The target is an HPt (histidine-containing phosphotransfer) domain-containing protein from Alkalimonas, possibly just one domain of it: MTESFESSIHGMPVLDLQVLQSFYGELTEEEITMILQRFYQEAGAYHQRLSQALAMQNVLDIIQMAHKLKSMAAITGAQQYSTLCIQIERRMREDAFDELDHLASYLSLMWQQLEQCIQARTSQKGQA

The starting binder is a nanobody: QVQLQESGGGLVQPGGSLRLSCAASGSTIGGNVMGWYRQDPGKGRELVALILPSGRTSYAGSVKGRFTISRDNAKNTVYLEMSSLKPEDTAVYYCNAKDLRLFQPPQHFWGQGTQVTVSS

Predicted structure:
């Protein structure tokens, strides 16, 4: 994968609610917010473990945490984050360990954008 | 499989009050999102009131301040208290249960409906 993968990730939605509703069916705004808050709590623990594994260059932990996070994020509609987890897992399995610091920074950025998107929903009354 | 049974519908004059009940059997509903929906002929079902497992409630704008949803987990029952009823509230009212768990396919259950008619 080349430098174009970062371009394609930035072109994806941070959070695609149509994906979420495809998995769960038609949901009210309150149900969506409840699911997103629960996702943020559950996935947050794995995000922290992935970040630590990247910092320590623990390849097996990186693979395990990225694999789990890609699935959790995909079901929820967190497209940018899921795609980044796919790329991290693939690079580790291919022994492509260059740019680990860059991947860690990018992961933190994508998580922050996802967090902000979810927080904006919990602070609103359905109008933005 | 969860079965939902509504009751308490009927004919009432404008300004009147009714209490709808939704008794669940087959499974407990404490972890479910429970809701009341209503339907006019030829239209889709409209959300009226929702109660989350946390106890948080929300209401359609047209019923806010007049309707109250509540649940009694010990009786496995959800209620809709309706007051200041208007002819526009005339509809079939349906109880809904949604089991929304992370990363698992949801389960949805509907009751058979109960008619509410508000007319002079």
């Amino acid at each position: 994968m080349t430098e174009s993968f970062e371009s394609s990730i930035h072109g994806m939605p941070v959070l695609d609610l149509q994906v979420l509703q495809s998995f769960y069916g038609e949901l009210t705004e309150e149900e969506i917010t409840m699911i997103l808050q629960r996702f943020y709590q559950e996935a947050g623990a794995y995000h922290q473990r992935l970040s630590q594994a990247l910092a320590m260059q623990n390849v097996l932990d990186i693979i395990q945490m990225a694999h789990k996070l890609k699935s959790m994020a995909a079901i929820t509609g967190a497209q940018q984050y899921s795609t980044l987890c796919i790329q991290i897992e693939r690079r580790m399995r291919e022994d492509a360990f260059d740019e680990l610091d860059h991947l860690a920074s990018y992961l933190s950025l994508m998580w922050q954008q996802l967090e902000q998107c979810i927080q904006a929903r919990t602070s609103q009354k359905g109008q933005a | 499989q969860v079965q939902l049974q509504e009751s308490g519908g009927g004919l009432v004059q404008p300004g009147g009050s009714l209490r709808l009940s939704c008794a669940a059997s087959g499974s407990t509903i404490g972890g479910n999102v429970m809701g009341w929906y209503r339907q006019d002929p030829g239209k889709g079902r409209e959300l009226v009131a929702l109660i989350l497992p946390s106890g948080r409630t929300s209401y359609a704008g047209s019923v806010k301040g007049r309707f109250t949803i509540s649940r009694d987990n010990a009786k496995n029952t959800v209620y809709l208290e309706m007051s200041s009823l208007k002819p526009e509230d005339t509809a079939v009212y349906y109880c809904n249960a949604k089991d929304l768990r992370l990363f698992q396919p949801p389960q949805h259950f509907w009751g058979q409906g109960t008619q509410v008619t508000v007319s002079s």

The site spans target helices and loop residues, mixing nonpolar surface from Tyr24, Leu27, Met34, Ile35, Phe39, Met72 and Ile75 with charges from Glu30, Glu31, Arg38 and Glu42. Numbering runs sequentially along each chain, without an antibody scheme. Every structure and binding effect here is computed rather than measured. All mutations are in the binder, and each design builds on the best so far, the incumbent.

What do p.Leu100Phe and p.Leu102Met do in CDR3? Leu100 touches target Leu27, Glu31, Met34 and Ile35, while Leu102 lies against target Arg38, Phe39 and Glu42.

Result: The modelled interface deteriorates, and the starting design stays. Both positions keep their partners, and Phe100 adds contact with target Tyr24 and a backbone hydrogen bond to Arg38. However, binder Arg101 loses its backbone hydrogen bond to Tyr24, so the new side chains may strain the loop.

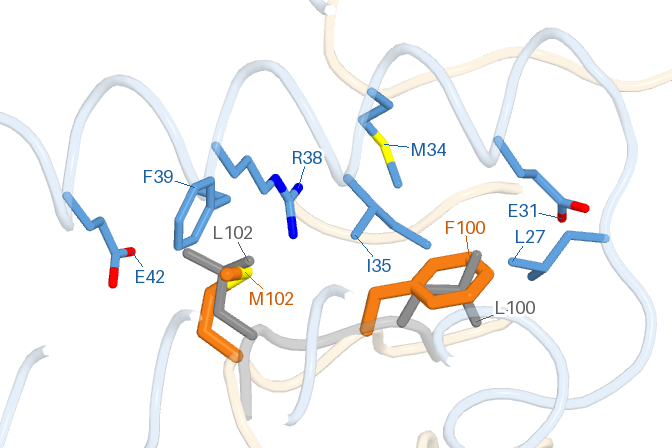
Mutations p.Leu100Phe and p.Leu102Met near target Met34, Ile35 and Arg38, with old side chains gray, new ones orange and target residues blue. Here and below, any dashes link polar atoms that lie close in one sampled model; a bond that most other predictions lack is treated as absent in the text.

How does p.Ser58Ala in CDR2 fare with p.Phe103Leu and p.Pro106Leu in CDR3? Ser58 meets target Glu30, and Pro106 rests on target Tyr24. Phe103 contacts target Phe39, Met72 and Ile75 and has a backbone hydrogen bond to Tyr24.

Result: The modelled interface deteriorates sharply, so the design is dropped. It has no reliable placement on the target. Lost aromatic packing or a looser loop could be responsible, but the mutations cannot be separated.

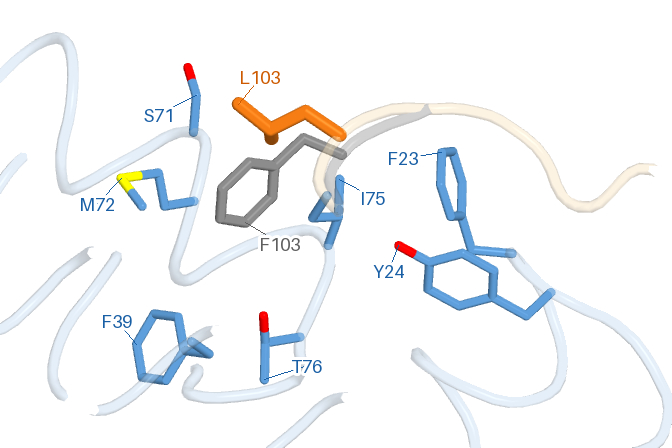
Mutation p.Phe103Leu among target Tyr24, Phe39, Met72 and Ile75.

What if p.Phe103Trp accompanies p.Pro106Leu? This enlarges the ring facing target Phe39, Met72 and Ile75 and replaces the proline on target Tyr24.

Result: Again the modelled interface deteriorates greatly, and the incumbent stands. The binding geometry is too uncertain to read. Tryptophan may crowd the patch, or the loop may need proline's rigidity.

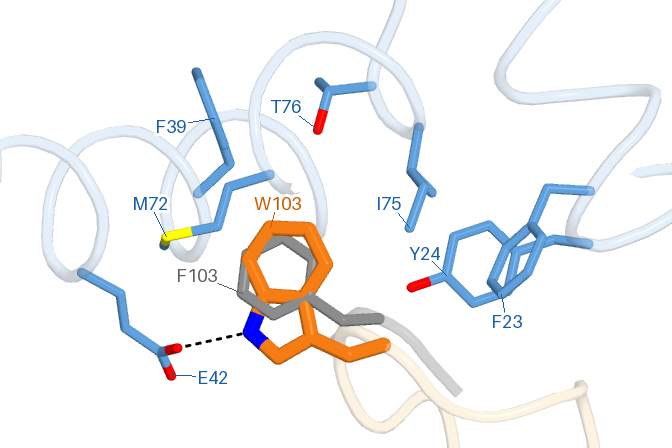
Mutation p.Phe103Trp beside target Phe39, Glu42, Met72 and Ile75.

What comes of p.Leu50Trp and p.Pro53Ser in CDR2, plus p.Leu102Ile? On the target, Leu50 touches Thr28 and Glu31, Pro53 touches Met34, and Leu102 touches Arg38, Phe39 and Glu42.

Result: The design is discarded, as the modelled interface deteriorates severely. No dependable pose emerges. Added bulk, a more flexible CDR2 and isoleucine's branching near the backbone are all possible causes.

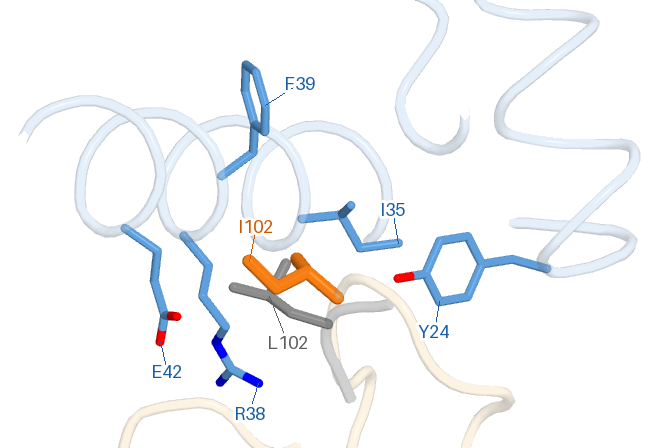
Mutation p.Leu102Ile next to target Arg38, Phe39 and Glu42.

Does p.Asp99Glu matter? This CDR3 aspartate has no lasting contact with the target.

Result: The modelled interface improves, and Glu99 joins the incumbent. It makes no stable contact either. Binder Lys98 loses its packing against target Glu31, and Arg101 its backbone hydrogen bond to target Tyr24, so the contacts do not explain the gain.

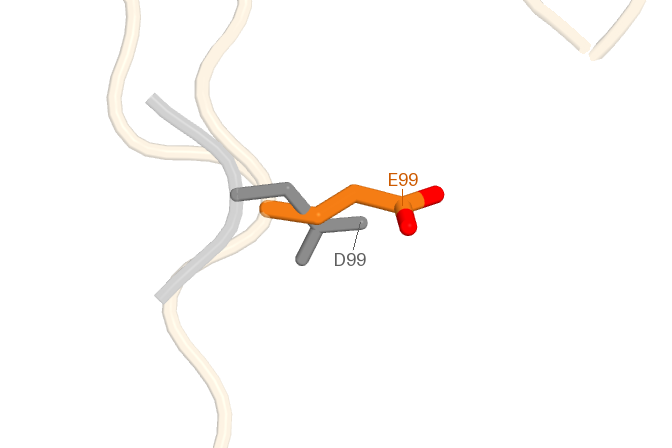
Mutation p.Asp99Glu, with no target residue near enough to draw.

What happens with p.Phe103Ile and p.Pro106Ile? Phe103 still sits against target Phe39, Met72 and Ile75, and both residues engage target Tyr24.

Result: The modelled interface deteriorates steeply, and neither mutation is kept. The binder cannot be placed with confidence, suggesting that hydrophobicity alone is insufficient at one or both positions.

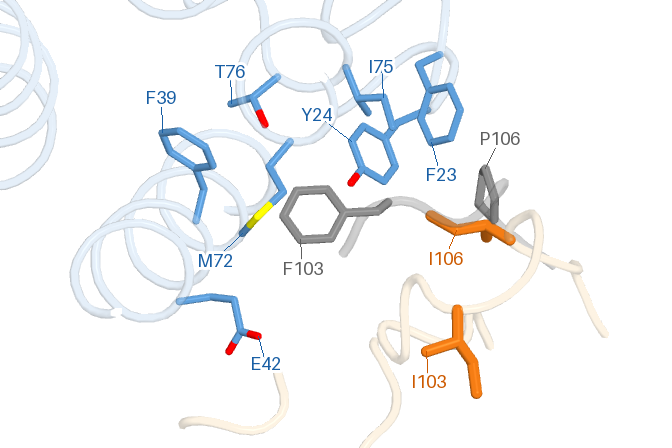
Mutations p.Phe103Ile and p.Pro106Ile laid onto the earlier pose, near target Tyr24, Phe39, Met72 and Ile75.

How about p.Arg56Lys in CDR2 with p.Gln104Glu in CDR3? In the incumbent, Arg56 has no consistent partner, and Gln104 only grazes target Phe23 and Tyr24.

Result: Both are carried forward, because the modelled interface improves. Lys56 lies against target Glu30, though also near the like charge of target Lys125, while Glu104 remains a glancing contact. Lysine beside an acid may help, but neither mutation is tested alone.

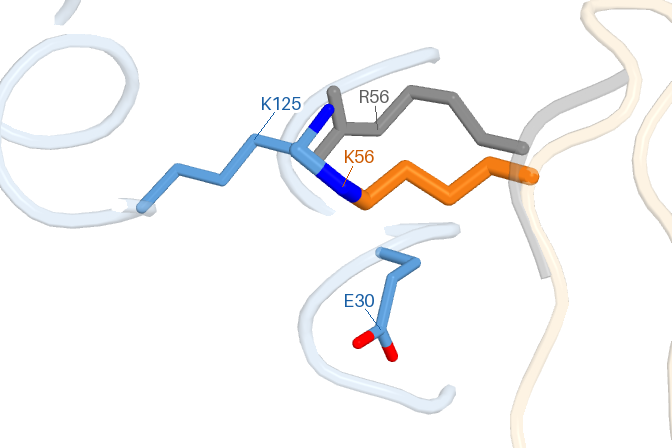
Mutation p.Arg56Lys with target Glu30 and Lys125.

What follows from p.Val33Gly in CDR1 and p.Pro106Val? Val33 now just brushes target Glu31 and Met34, while Pro106 leans on target Tyr24.

Result: The modelled interface deteriorates heavily, leaving the incumbent in place. There is no trustworthy pose to inspect. Both mutations allow more backbone motion, which may unsettle the binding loops.

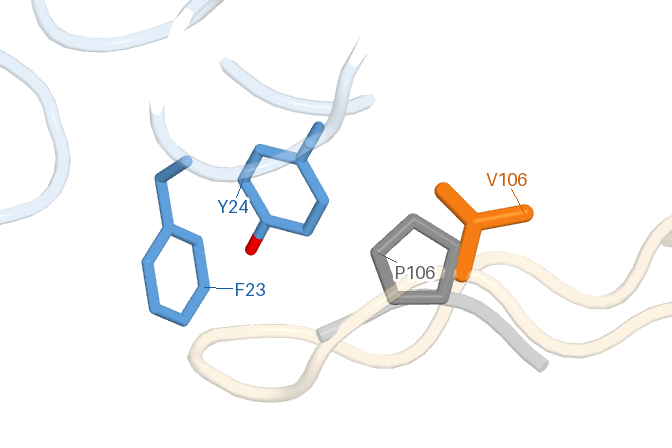
Mutation p.Pro106Val beside target Phe23 and Tyr24.

What does p.Phe103Leu do alone? The original ring reaches target Phe39, Met72 and Ile75.

Result: This one mutation makes the modelled interface deteriorate sharply, and it is rejected. Leu103 keeps Met72, Ile75 and the backbone hydrogen bond to target Tyr24, but loses Phe39. Binder Val33 gains packing on target Met34, Arg101 regains its bond to Tyr24, and Lys56 is no longer near target Lys125, yet these do not compensate. Packing between the two aromatic rings probably matters.

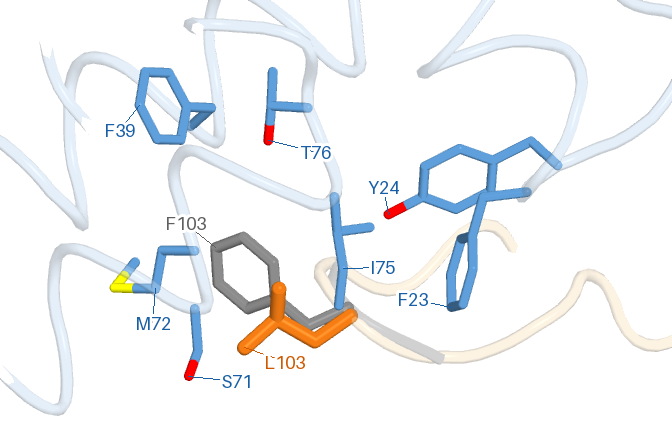
Mutation p.Phe103Leu with target Tyr24, Phe39, Met72 and Ile75.

Where does the reversion p.Lys56Arg lead when paired with p.Leu102Ile? Lys56 contacts target Glu30, and Leu102 contacts target Arg38, Phe39 and Glu42.

Result: The incumbent holds, as the modelled interface deteriorates greatly. The pose is unresolved, as with the earlier Ile102 design. That hints at a preference for leucine's shape, although both designs carry other mutations.

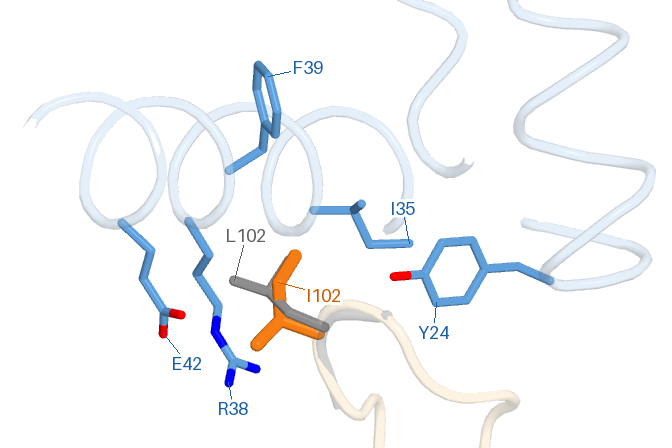
Mutation p.Leu102Ile near target Ile35, Arg38, Phe39 and Glu42.

What is the effect of p.Lys98Ile and p.Leu102Lys in CDR3? Lys98 forms a salt bridge with target Glu31, and Leu102 adjoins target Arg38, Phe39 and Glu42.

Result: The modelled interface deteriorates severely, and the pair is set aside. No credible placement is found. Isoleucine cannot form the salt bridge, and Lys102 might be repelled by Arg38 despite nearby Glu42. Either could contribute.

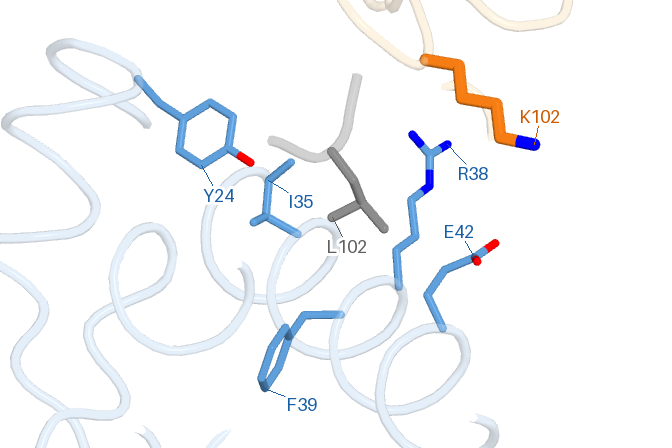
Mutation p.Leu102Lys laid onto the earlier pose, by target Arg38, Phe39 and Glu42.

How do p.Leu50Asp and p.Phe103Ser fare? Leu50 touches target Glu31, and Phe103 covers target Phe39, Met72 and Ile75.

Result: Neither survives, since the modelled interface deteriorates steeply. With the pose uncertain, only chemistry offers a guide: aspartate would face another acid, and serine would leave nonpolar surface uncovered.

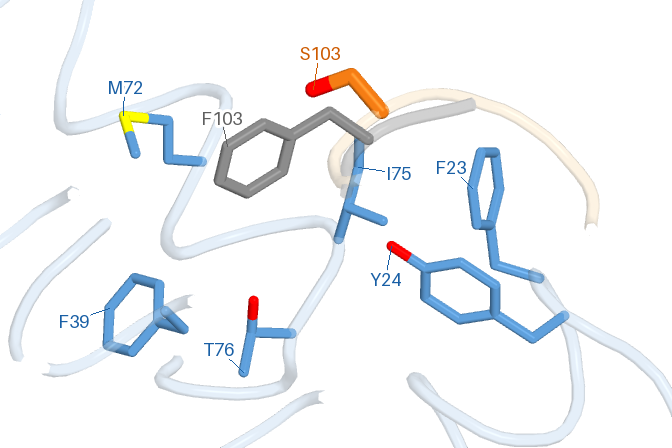
Mutation p.Phe103Ser among target Phe39, Met72 and Ile75.

What about p.Gly30Ser in CDR1 and p.Arg101Lys in CDR3? Gly30 has no regular target partner, and Arg101 only skims target Tyr24.

Result: The modelled interface improves, making this design the incumbent. Ser30 likewise lacks a partner and Lys101 still skims Tyr24, so direct contacts offer no explanation.

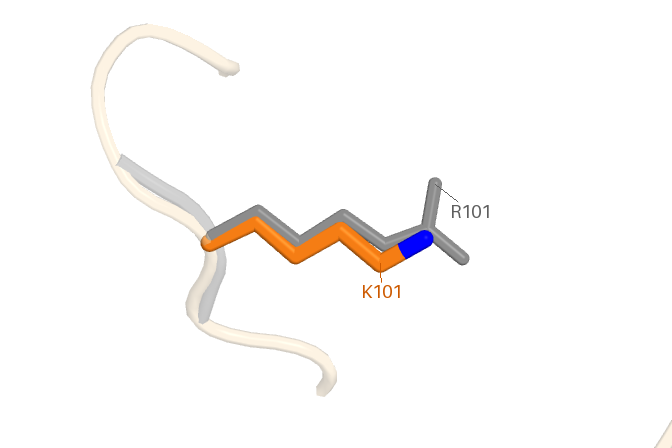
Mutation p.Arg101Lys, with no target residue within drawing distance.

What do p.Thr28Ser, p.Ser54Asn and p.Gln107Lys bring? These binder residues lie in CDR1, CDR2 and CDR3 respectively, and none touches the target consistently.

Result: All three enter the incumbent, as the modelled interface improves. The new residues form no lasting contacts either. An indirect effect on loop shape is possible, but the cause is unclear.

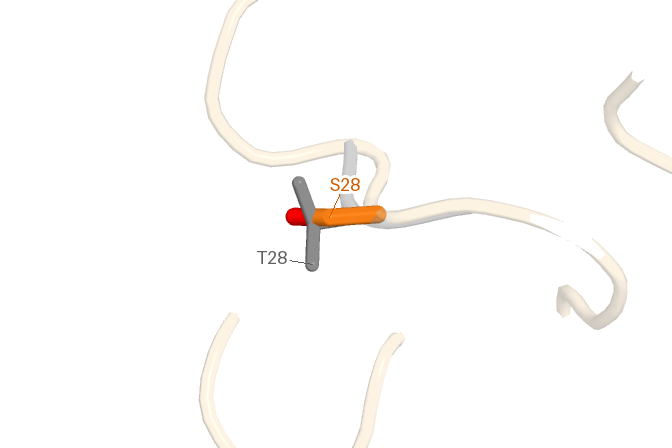
Binder mutation p.Thr28Ser, with no target residue close enough to show.

How does the design respond to p.Leu100Glu? Leu100 now contacts target Tyr24, Leu27, Glu31, Met34 and Ile35, with a backbone hydrogen bond to Arg38.

Result: The modelled interface deteriorates, so leucine stays. Glu100 keeps the hydrogen bond but loses the packing and brings its charge near target Glu31, while binder Leu102 loses target Ile35. Repulsion and lost hydrophobic contact are the likely costs.

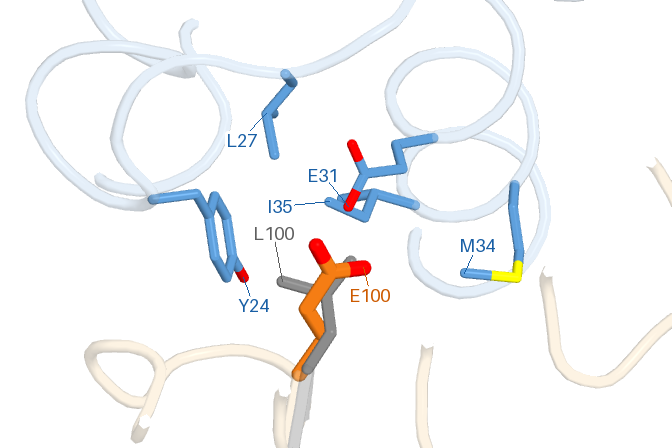
Mutation p.Leu100Glu amid target Tyr24, Leu27, Glu31, Met34 and Ile35.

What does p.Phe103Tyr change? It adds a hydroxyl to the ring that meets target Phe39, Met72 and Ile75.

Result: The modelled interface deteriorates greatly, and phenylalanine is retained. The binder shifts: Tyr103 touches and hydrogen-bonds to target Tyr46 and keeps Met72, but loses Phe39, Ile75 and the bond to Tyr24. Binder Lys98 gains packing on target Tyr24, Leu27 and Glu31, while Leu50 loses target Thr28 and Leu52 loses target Glu30 and Glu31. The hydroxyl's need for a polar partner may draw the ring out of place.

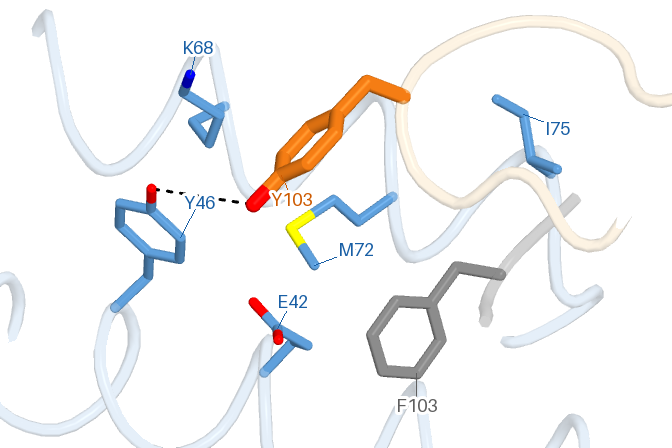
Mutation p.Phe103Tyr near target Tyr46, Met72 and Ile75, with the old binder laid onto the new pose.

The best design overall carries p.Thr28Ser, p.Gly30Ser, p.Ser54Asn, p.Arg56Lys, p.Asp99Glu, p.Arg101Lys, p.Gln104Glu and p.Gln107Lys. Its confidently modelled interface improves greatly on the start: QVQLQESGGGLVQPGGSLRLSCAASGSSISGNVMGWYRQDPGKGRELVALILPNGKTSYAGSVKGRFTISRDNAKNTVYLEMSSLKPEDTAVYYCNAKELKLFEPPKHFWGQGTQVTVSS

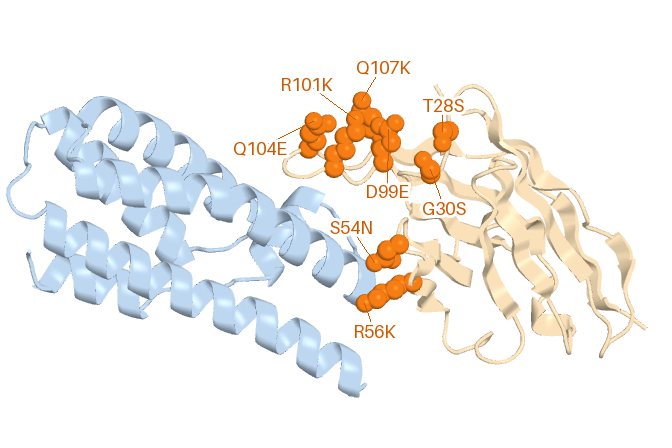
The final complex, with the target pale blue, the binder pale orange and side chains that differ from the start as orange spheres.

What does this target want from a binder? The predictions favor a hydrophobic CDR3 core. The firmest evidence is for Phe103 against target Phe39, Met72 and Ile75, where neither leucine nor tyrosine substitutes, and for nonpolar Leu100 against target Tyr24, Leu27, Met34 and Ile35. Combined mutations suggest, less certainly, keeping Leu102 by target Arg38 and Phe39, rigid Pro106 on target Tyr24, and positive Lys98 paired with target Glu31. Binder Leu50 and Leu52 add packing around target Glu31, and Pro105 meets target Phe23.

The predictions disfavor an acid at binder position 100, every replacement tried at 103, and the combinations that disturb Leu102 or Pro106. The predicted gains come from mostly conservative mutations at the edge of the interface or beyond it, with the core residues left intact.